# Sequence variants of a minibinder against a bacterial ASCH domain-containing protein

The target was a bacterial ASCH domain-containing protein.

Target sequence: MVAYNFKKQFVPLIEAGLKRQTIRAPRKRHTKPGEAIQLYTGMRTRACRKLVNPDPICISVEPLLMNDELGIKLDDRWLSQNALETLAVADGFSDWESCSRFFETVHGLPFQGVLIKWEPQEDNQ

Starting binder sequence: QAFEDMDEAEQQRALDRLARRAAQGEGSREMIRVLISMLRQIREQGRSERLYAEALRLLLELLQQQ

The predicted pose of the binder on its target:
């Protein structure tokens, strides 16, 4: 089971079920469809807490390339301007410009990574 | 009238009223909670992406003031 940490700005959106995706840089192992994932804030600190219970299920992991001039490429396809704005909003930004600025600051552009999406599990009541 | 019972034009006007209050310096936890509820309803009802993005922008502005 893979865990992901989130900056404070995304926490209210994740807890409310309004953000159900994350864009991540490459690493040794990312989650895969069908696998439960753990979503945290404050990992490796005393403020560490889990954001979603029960653990949500990963539904997709797609290769992603982000470029400040061309936008976002998912798999082999560059997104239209409308799809780009929709993805930025889904990721917790007001628009593509804000999204690209965030990723430029944190990782630099161009950026290669993955888009991970999840769905909540219903409580086993 | 509950927000979920409003049509999209009415929901836009409700959001505009909150935006004006925020522009006047209001930024309470209650407003943040209301905006989150509004965002959920806008999404559940399949309203325009523009309405959702405007509500999200306001929420993000208020959260930055915390």
């Amino acid at each position: 089971m893979v865990a992901y940490n989130f900056k404070k700005q995304f926490v209210p959106l994740i807890e409310a079920g309004l953000k159900r995706q994350t864009i991540r840089a490459p690493r040794k192992r990312h989650t895969k469809p069908g696998e439960a994932i753990q979503l945290y804030t404050g990992m490796r600190t005393r403020a560490c807490r889990k954001l979603v219970n029960p653990d949500p299920i990963c539904i997709s992991v797609e290769p992603l390339l982000m470029n400040d001039e061309l936008g976002i490429k998912l798999d082999d396809r560059w997104l239209s301007q409308n799809a780009l704005e929709t993805l930025a909003v889904a990721d917790g930004f007001s628009d593509w410009e804000s999204c690209s600025r965030f990723f430029e600051t944190v990782h630099g552009l161009p950026f290669q990574g993955v888009l991970i999406k999840w769905e909540p599990q219903e409580d086993n009541q | 009238q509950a927000f979920e019972d409003m049509d999209e034009a009415e929901q836009q006007r409700a959001l505009d009223r909150l935006a004006r209050r925020a522009a006047q310096g209001e930024g309470s936890r209650e407003m943040i909670r209301v905006l989150i509820s509004m965002l959920r309803q806008i999404r559940e009802q399949g309203r325009s992406e523009r309405l959702y993005a405007e509500a999200l922008r306001l929420l993000l502005e208020l959260l930055q003031q915390q």

Nothing was measured experimentally; all structures and effects on binding were computed predictions.

## 1. Variant L59V/L60I/E61R

In the starting binder's third helix, Leu59 grazed target Leu13, Leu60 rested on target Phe93, and Glu61 had no stable contact. With L59V/L60I/E61R introduced, predicted affinity rose, and this variant became the parent sequence.

Ile60 lay against target Leu13, Val89, Gly92, Phe93 and Ser94, Arg61 reached target Ser94, and Val59 remained peripheral. Binder Glu49 lost its hydrogen bond to target Thr86. A better fit of isoleucine in this largely nonpolar patch was plausible, although no replacement was tested alone.

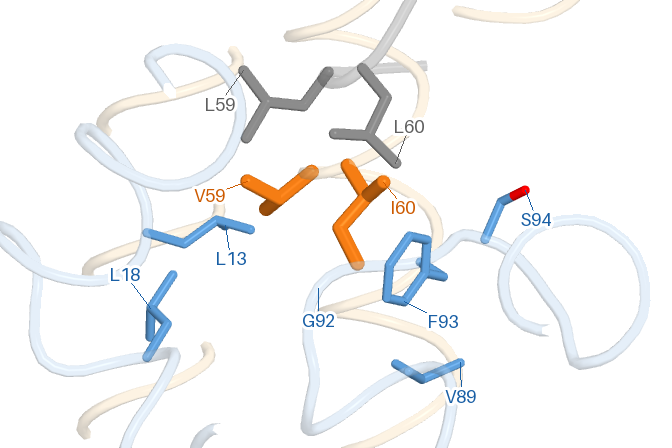
L60I and L59V (old side chains gray, new orange) with target Leu13, Leu18, Val89, Gly92, Phe93 and Ser94 (blue). Dashes in these pictures mark polar contacts in a single prediction; the text follows the consensus of the predictions, so the two can differ.

## 2. Variant L39A

Leu39, in the binder's second helix, packed against target Leu18. The effect of L39A was to strengthen predicted binding, and it was carried forward.

Ala39 still met target Leu18, now joined by binder Ile36. Binder Arg43 gained a salt bridge to target Glu119, and binder Tyr52 a hydrogen bond to the target Leu18 backbone. The smaller side chain probably let its neighbours settle against the target.

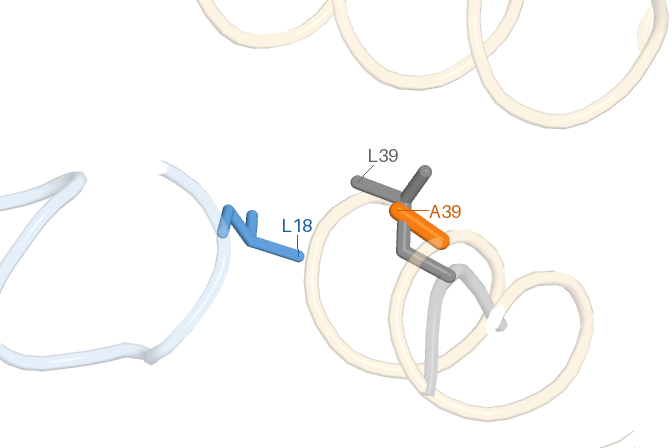
L39A beside target Leu18.

## 3. Variant I36N/A39E/Q64F

Binder Ile36 and Ala39 both contacted target Leu18, while Gln64 brushed target Ser94. With I36N/A39E/Q64F, modelled binding suffered severely, and the parent sequence was kept.

The variant could not be placed reliably on the target. Polar or charged groups beside the hydrophobic target Leu18 may have been responsible, but there were no contacts to confirm this.

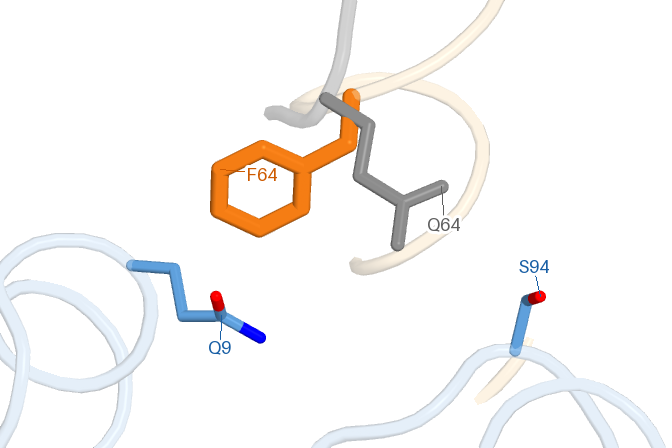
Q64F near target Gln9 and Ser94, with the variant superimposed on the parent's pose.

## 4. Variant R40W/R43A/R57G

Binder Arg40 and Arg57 hydrogen-bonded to the target backbone at Ala16 and Ser94, respectively. Binder Arg43 paired with target Glu119, despite lying against the like-charged target Arg20. Once R40W/R43A/R57G was introduced, predicted affinity fell sharply.

Trp40 preserved the backbone bond, but Ala43 had no lasting contact and Gly57 only skimmed target Val89. Binder Leu63 also lost its packing on target Pro12 and Leu13. The missing polar interactions, and glycine's tendency to loosen helices, were likely contributors.

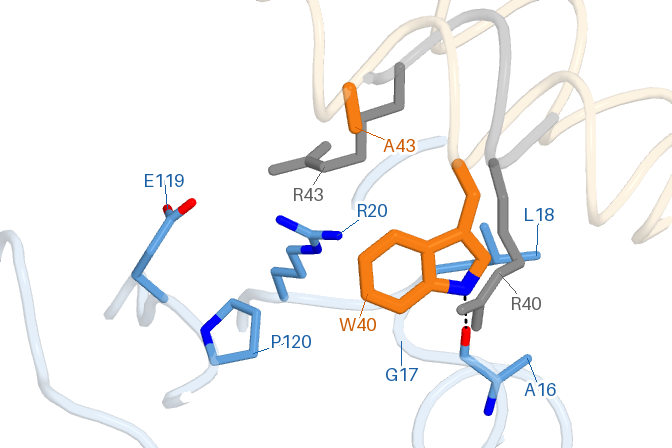
R40W and R43A with target Ala16, Gly17, Leu18, Arg20 and Glu119.

## 5. Variant L56I/R57A

Binder Leu56 lay against target Leu18 and Val89, and Arg57 against target Val89 and Ser94. What L56I/R57A did was greatly reduce computed binding.

Ile56 kept the same partners, but Ala57 made only glancing contact and lacked the backbone hydrogen bond. The salt bridge of binder Arg43 and the contact of binder Ile60 with target Val89 also disappeared. Shortening residue 57 offered one explanation, although branching at 56 could have contributed.

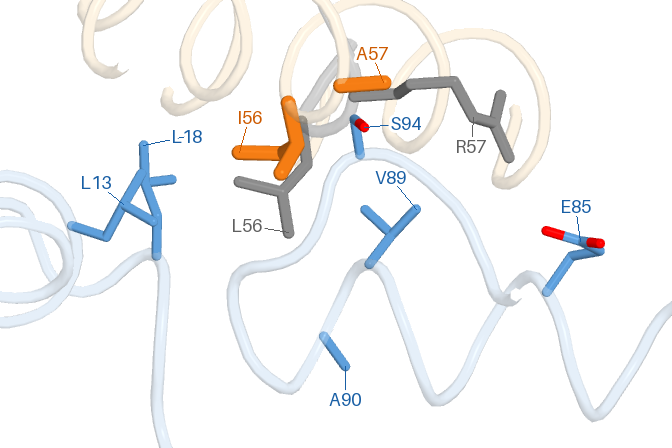
L56I and R57A with target residues including Leu18, Val89 and Ser94.

## 6. Variant L56Q

Binder Leu56, which spanned target Leu18 and Val89, was replaced alone. In the case of L56Q, predicted binding deteriorated markedly.

Gln56 touched both residues and even hydrogen-bonded to their backbones. Those bonds presumably did not repay the cost of removing an amide from water and giving up leucine's hydrophobic packing.

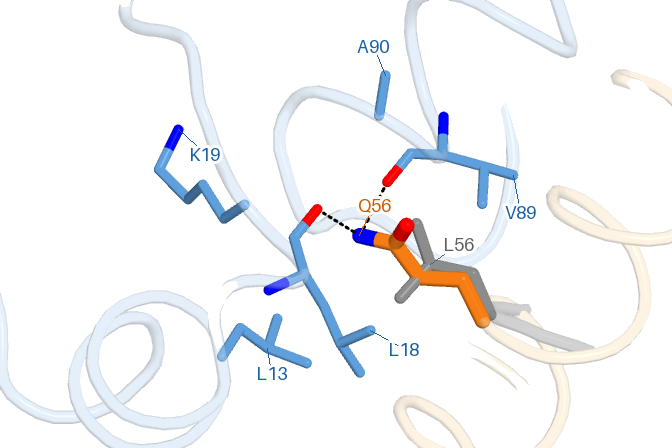
L56Q among target Leu13, Leu18, Lys19, Val89 and Ala90.

## 7. Variant E44R

Glu44, in the binder's second helix, had no persistent target contact. With E44R in place, predicted affinity held about steady, and the parent sequence was retained.

Arg44 likewise found no partner, which probably explained why the charge reversal mattered so little.

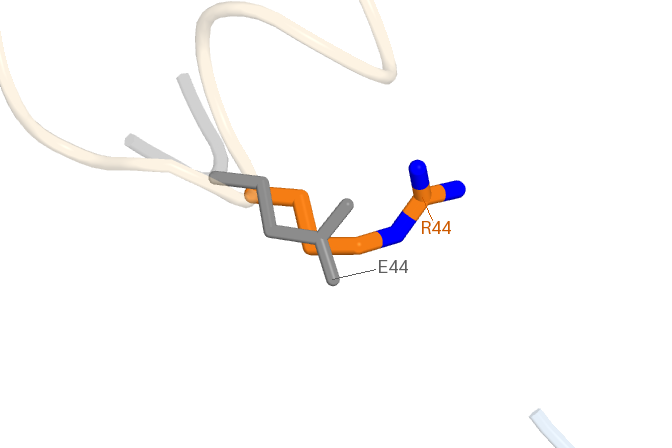
E44R, with no target residue near enough to be drawn.

## 8. Variant E49W/L63Y/Q64R

Binder Glu49 had no steady partner, Leu63 covered target Pro12 and Leu13, and Gln64 lightly touched target Ser94. The effect of E49W/L63Y/Q64R was to weaken modelled binding substantially.

Tyr63 kept leucine's partners, while Trp49 merely grazed target Thr86, and Arg64 target Gln9 and Ser94. Binder Ile60 lost its packing against target Val89 and Ser94, suggesting that the added bulk disturbed the seating of the third helix.

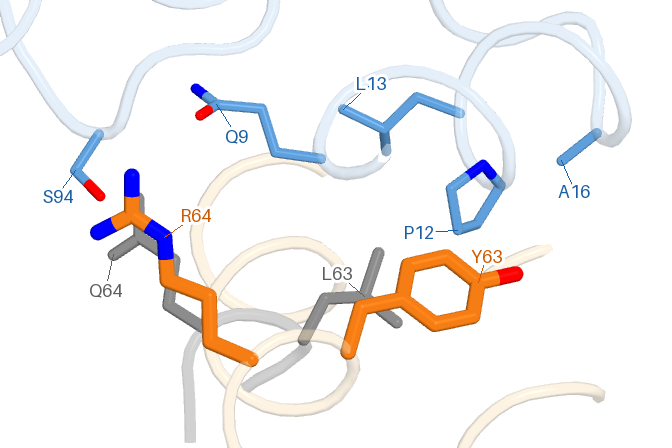
L63Y and Q64R with target Gln9, Pro12, Leu13, Ala16 and Ser94.

## 9. Variant L56M/R57Q

Binder Leu56 contacted target Leu18 and Val89, and Arg57 contacted target Val89 and Ser94. For L56M/R57Q, predicted binding suffered.

Met56 additionally reached target Lys19 and Ala90. Gln57 kept the target Val89 contact and the bond to the Ser94 backbone, but no longer packed against that serine. Methionine's flexibility or the lost charge may have outweighed the wider reach.

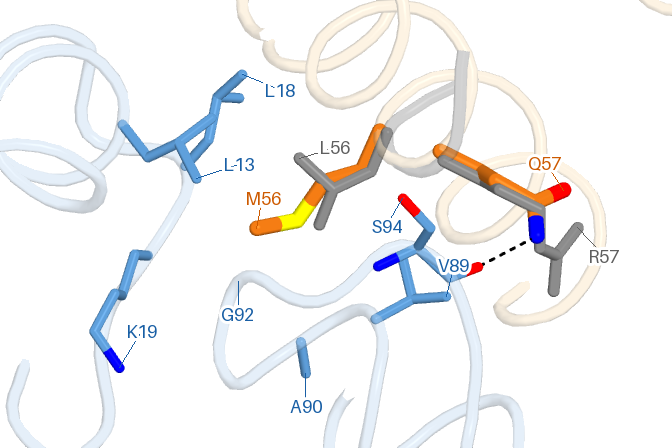
L56M and R57Q with target residues including Leu18, Lys19, Val89, Ala90 and Ser94.

## 10. Variant Y52W/Q64E

Binder Tyr52 rested on target Leu18 and hydrogen-bonded to its backbone, while Gln64 skimmed target Ser94. With Y52W/Q64E introduced, computed affinity rose, and both replacements entered the parent sequence.

Trp52 packed against target Ala90 instead, and Glu64 remained marginal. The larger ring may have supplied enough nonpolar surface to offset the lost hydrogen bond, but its effect was not separated from that of the new charge.

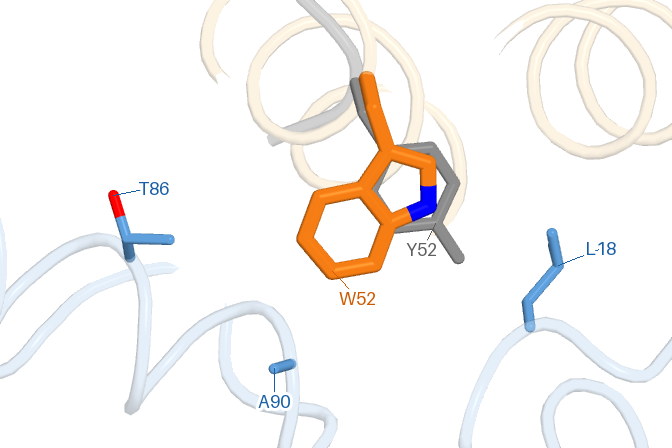
Y52W with target Leu18, Thr86 and Ala90.

## 11. Variant I60V/E64F

Binder Ile60 occupied the patch around target Leu13, Val89 and Phe93, and Glu64 just reached target Ser94. What I60V/E64F did was cut predicted binding sharply.

Val60, one carbon smaller, lost target Val89 while keeping its other partners, and Phe64 leaned on target Gln9. Incomplete filling of the patch was a reasonable inference, though Phe64 could not be excluded.

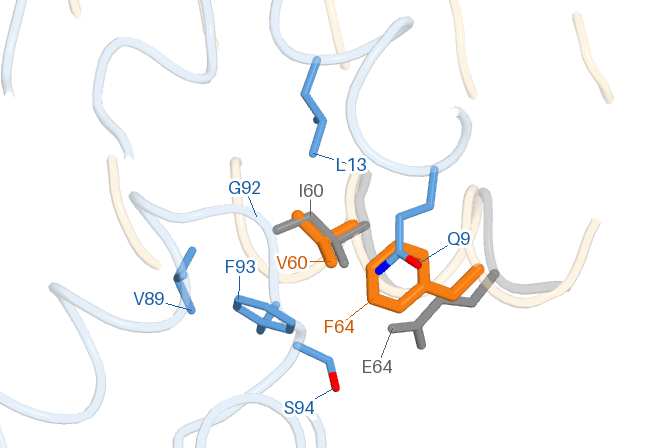
I60V and E64F with target Gln9, Leu13, Val89, Gly92, Phe93 and Ser94.

## 12. Variant I36L/R43I/E49F

Binder Ile36 met target Leu18, Arg43 paired with target Glu119, and Glu49, in this parent sequence, lay against target Thr86. With I36L/R43I/E49F, modelled binding worsened greatly.

Phe49 stayed on target Thr86, but Leu36 and Ile43 made only faint contacts at or around target Leu18. Looser packing of the second helix and removal of the salt bridge probably both played a part.

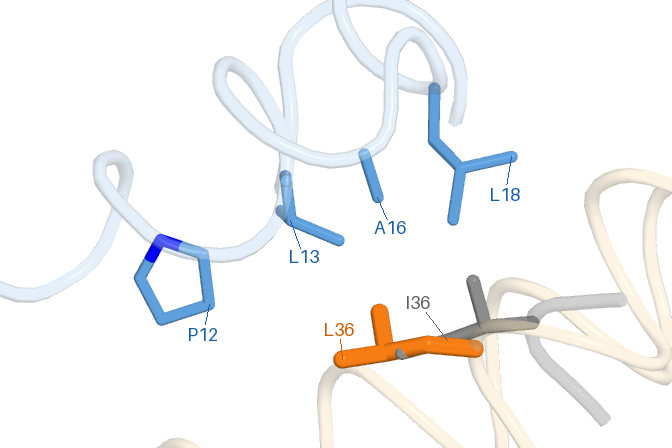
I36L with target Pro12, Leu13, Ala16 and Leu18.

## 13. Variant I36L/A39Y/E49I

Binder Ile36 and Ala39 shared target Leu18, and Glu49 contacted target Thr86. On introduction of I36L/A39Y/E49I, predicted affinity dropped steeply.

No dependable binding arrangement emerged. Crowding by Tyr39 would agree with the earlier preference for alanine over leucine, but the accompanying replacements left the cause uncertain.

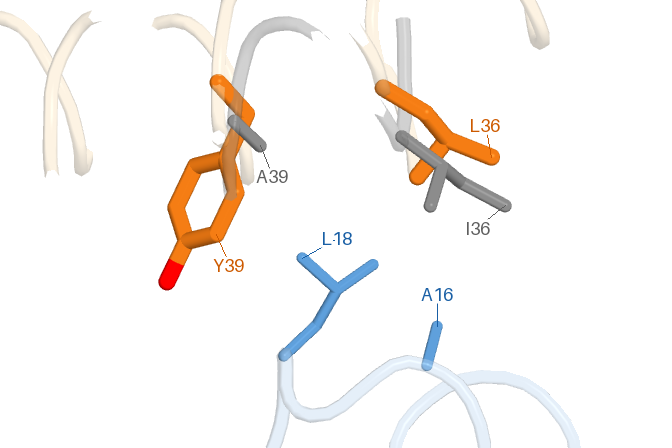
I36L and A39Y with target Ala16 and Leu18.

## 14. Variant L56E/R57M

Binder Leu56 sat on target Leu18 and Val89, while Arg57 bonded to the target Ser94 backbone. The effect of L56E/R57M was a large reduction in expected binding.

Neither new residue held a stable contact, the binder shifted position, and its Arg40 stopped packing against target Leu18. A carboxylate was probably poorly tolerated on this hydrophobic surface, in line with L56Q, and methionine could not reproduce arginine's hydrogen bond.

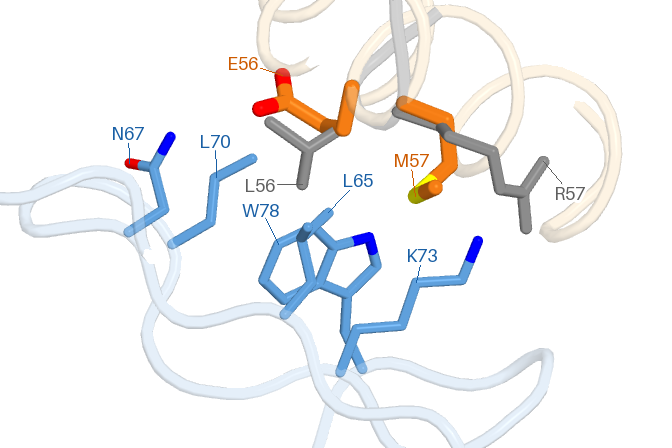
L56E and R57M near target Leu65, Asn67, Leu70, Lys73 and Trp78, with the parent binder superimposed on the variant's pose.

## 15. Variant E49H

Binder Glu49 rested against target Thr86. In the case of E49H, predicted binding declined.

His49 touched the same residue, so the contacts did not explain the difference.

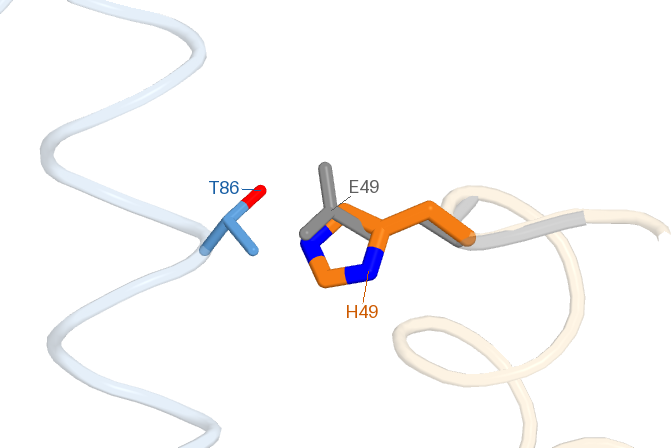
E49H beside target Thr86.

## 16. Variant E49Q/I60V/L63I

Binder Glu49 contacted target Thr86, Ile60 the patch including target Val89, and Leu63 target Pro12 and Leu13. With E49Q/I60V/L63I introduced, computed affinity fell substantially.

Gln49 and Ile63 kept those partners, but Val60 again fell short of target Val89, and binder Arg40 lost its packing on target Leu18. The recurrence suggested that valine was too small here, although I60V was never tested alone.

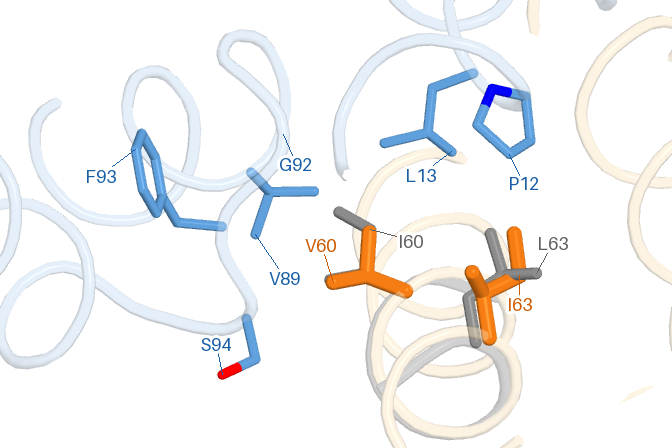
I60V and L63I with target Pro12, Leu13, Val89, Gly92, Phe93 and Ser94.

## 17. Variant R13A/E44R/A53T

Binder Arg13, in the first helix, and Glu44 lacked steady contacts, while Ala53 brushed target Thr86 and Val89. What R13A/E44R/A53T did was boost predicted binding, and all three replacements were kept.

Thr53 packed against target Val89, Arg44 grazed target Asp123, and Ala13 remained uninvolved. Because E44R alone had been about neutral in an earlier parent sequence, added packing by threonine was a plausible cause, though an indirect effect of R13A remained possible.

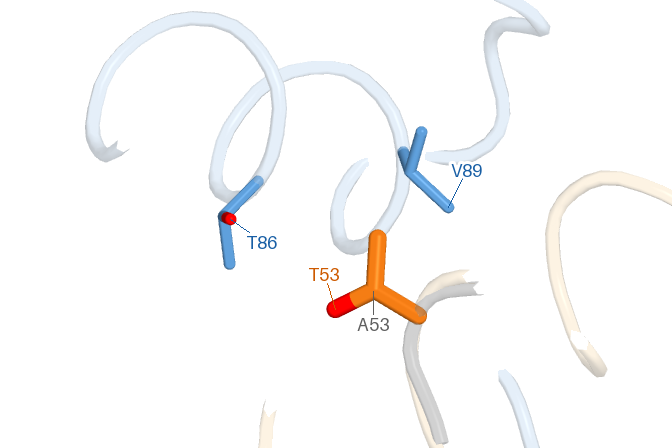
A53T with target Thr86 and Val89.

## Resulting design

Variant 17 was the best overall, with predicted binding far stronger than that of the starting binder. It carried R13A/L39A/E44R/Y52W/A53T/L59V/L60I/E61R/Q64E, and its interface was modelled with confidence.

Final binder sequence: QAFEDMDEAEQQAALDRLARRAAQGEGSREMIRVLISMARQIRRQGRSERLWTEALRLVIRLLEQQ

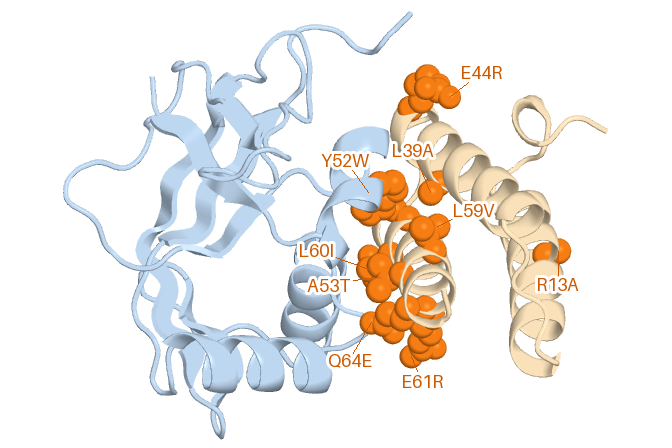
The final complex, with the target pale blue, the binder pale orange and side chains differing from the start as orange spheres.

## What the target asks of a binder

The predictions favored closely fitted nonpolar side chains over target Leu13, Leu18, Val89 and Phe93. On the binder, this meant leucine at 56, isoleucine at 60 and leucine at 63, with Thr53 against target Val89. Binder Ile36, a small Ala39 and, in the final model, Trp52 gathered around target Leu18.

Around this core, the predictions favored long hydrogen-bond donors: binder Arg40 and Arg57 for the target backbone at Ala16 and Ser94, and binder Arg43 for a salt bridge with target Glu119. Glutamate was preferred to histidine at binder position 49.

The clearest feature to avoid was a polar residue at binder position 56, even one that added hydrogen bonds. Less directly, combined replacements argued against bulky or charged residues at 39, valine at 60, and removal of the arginines at 43 and 57.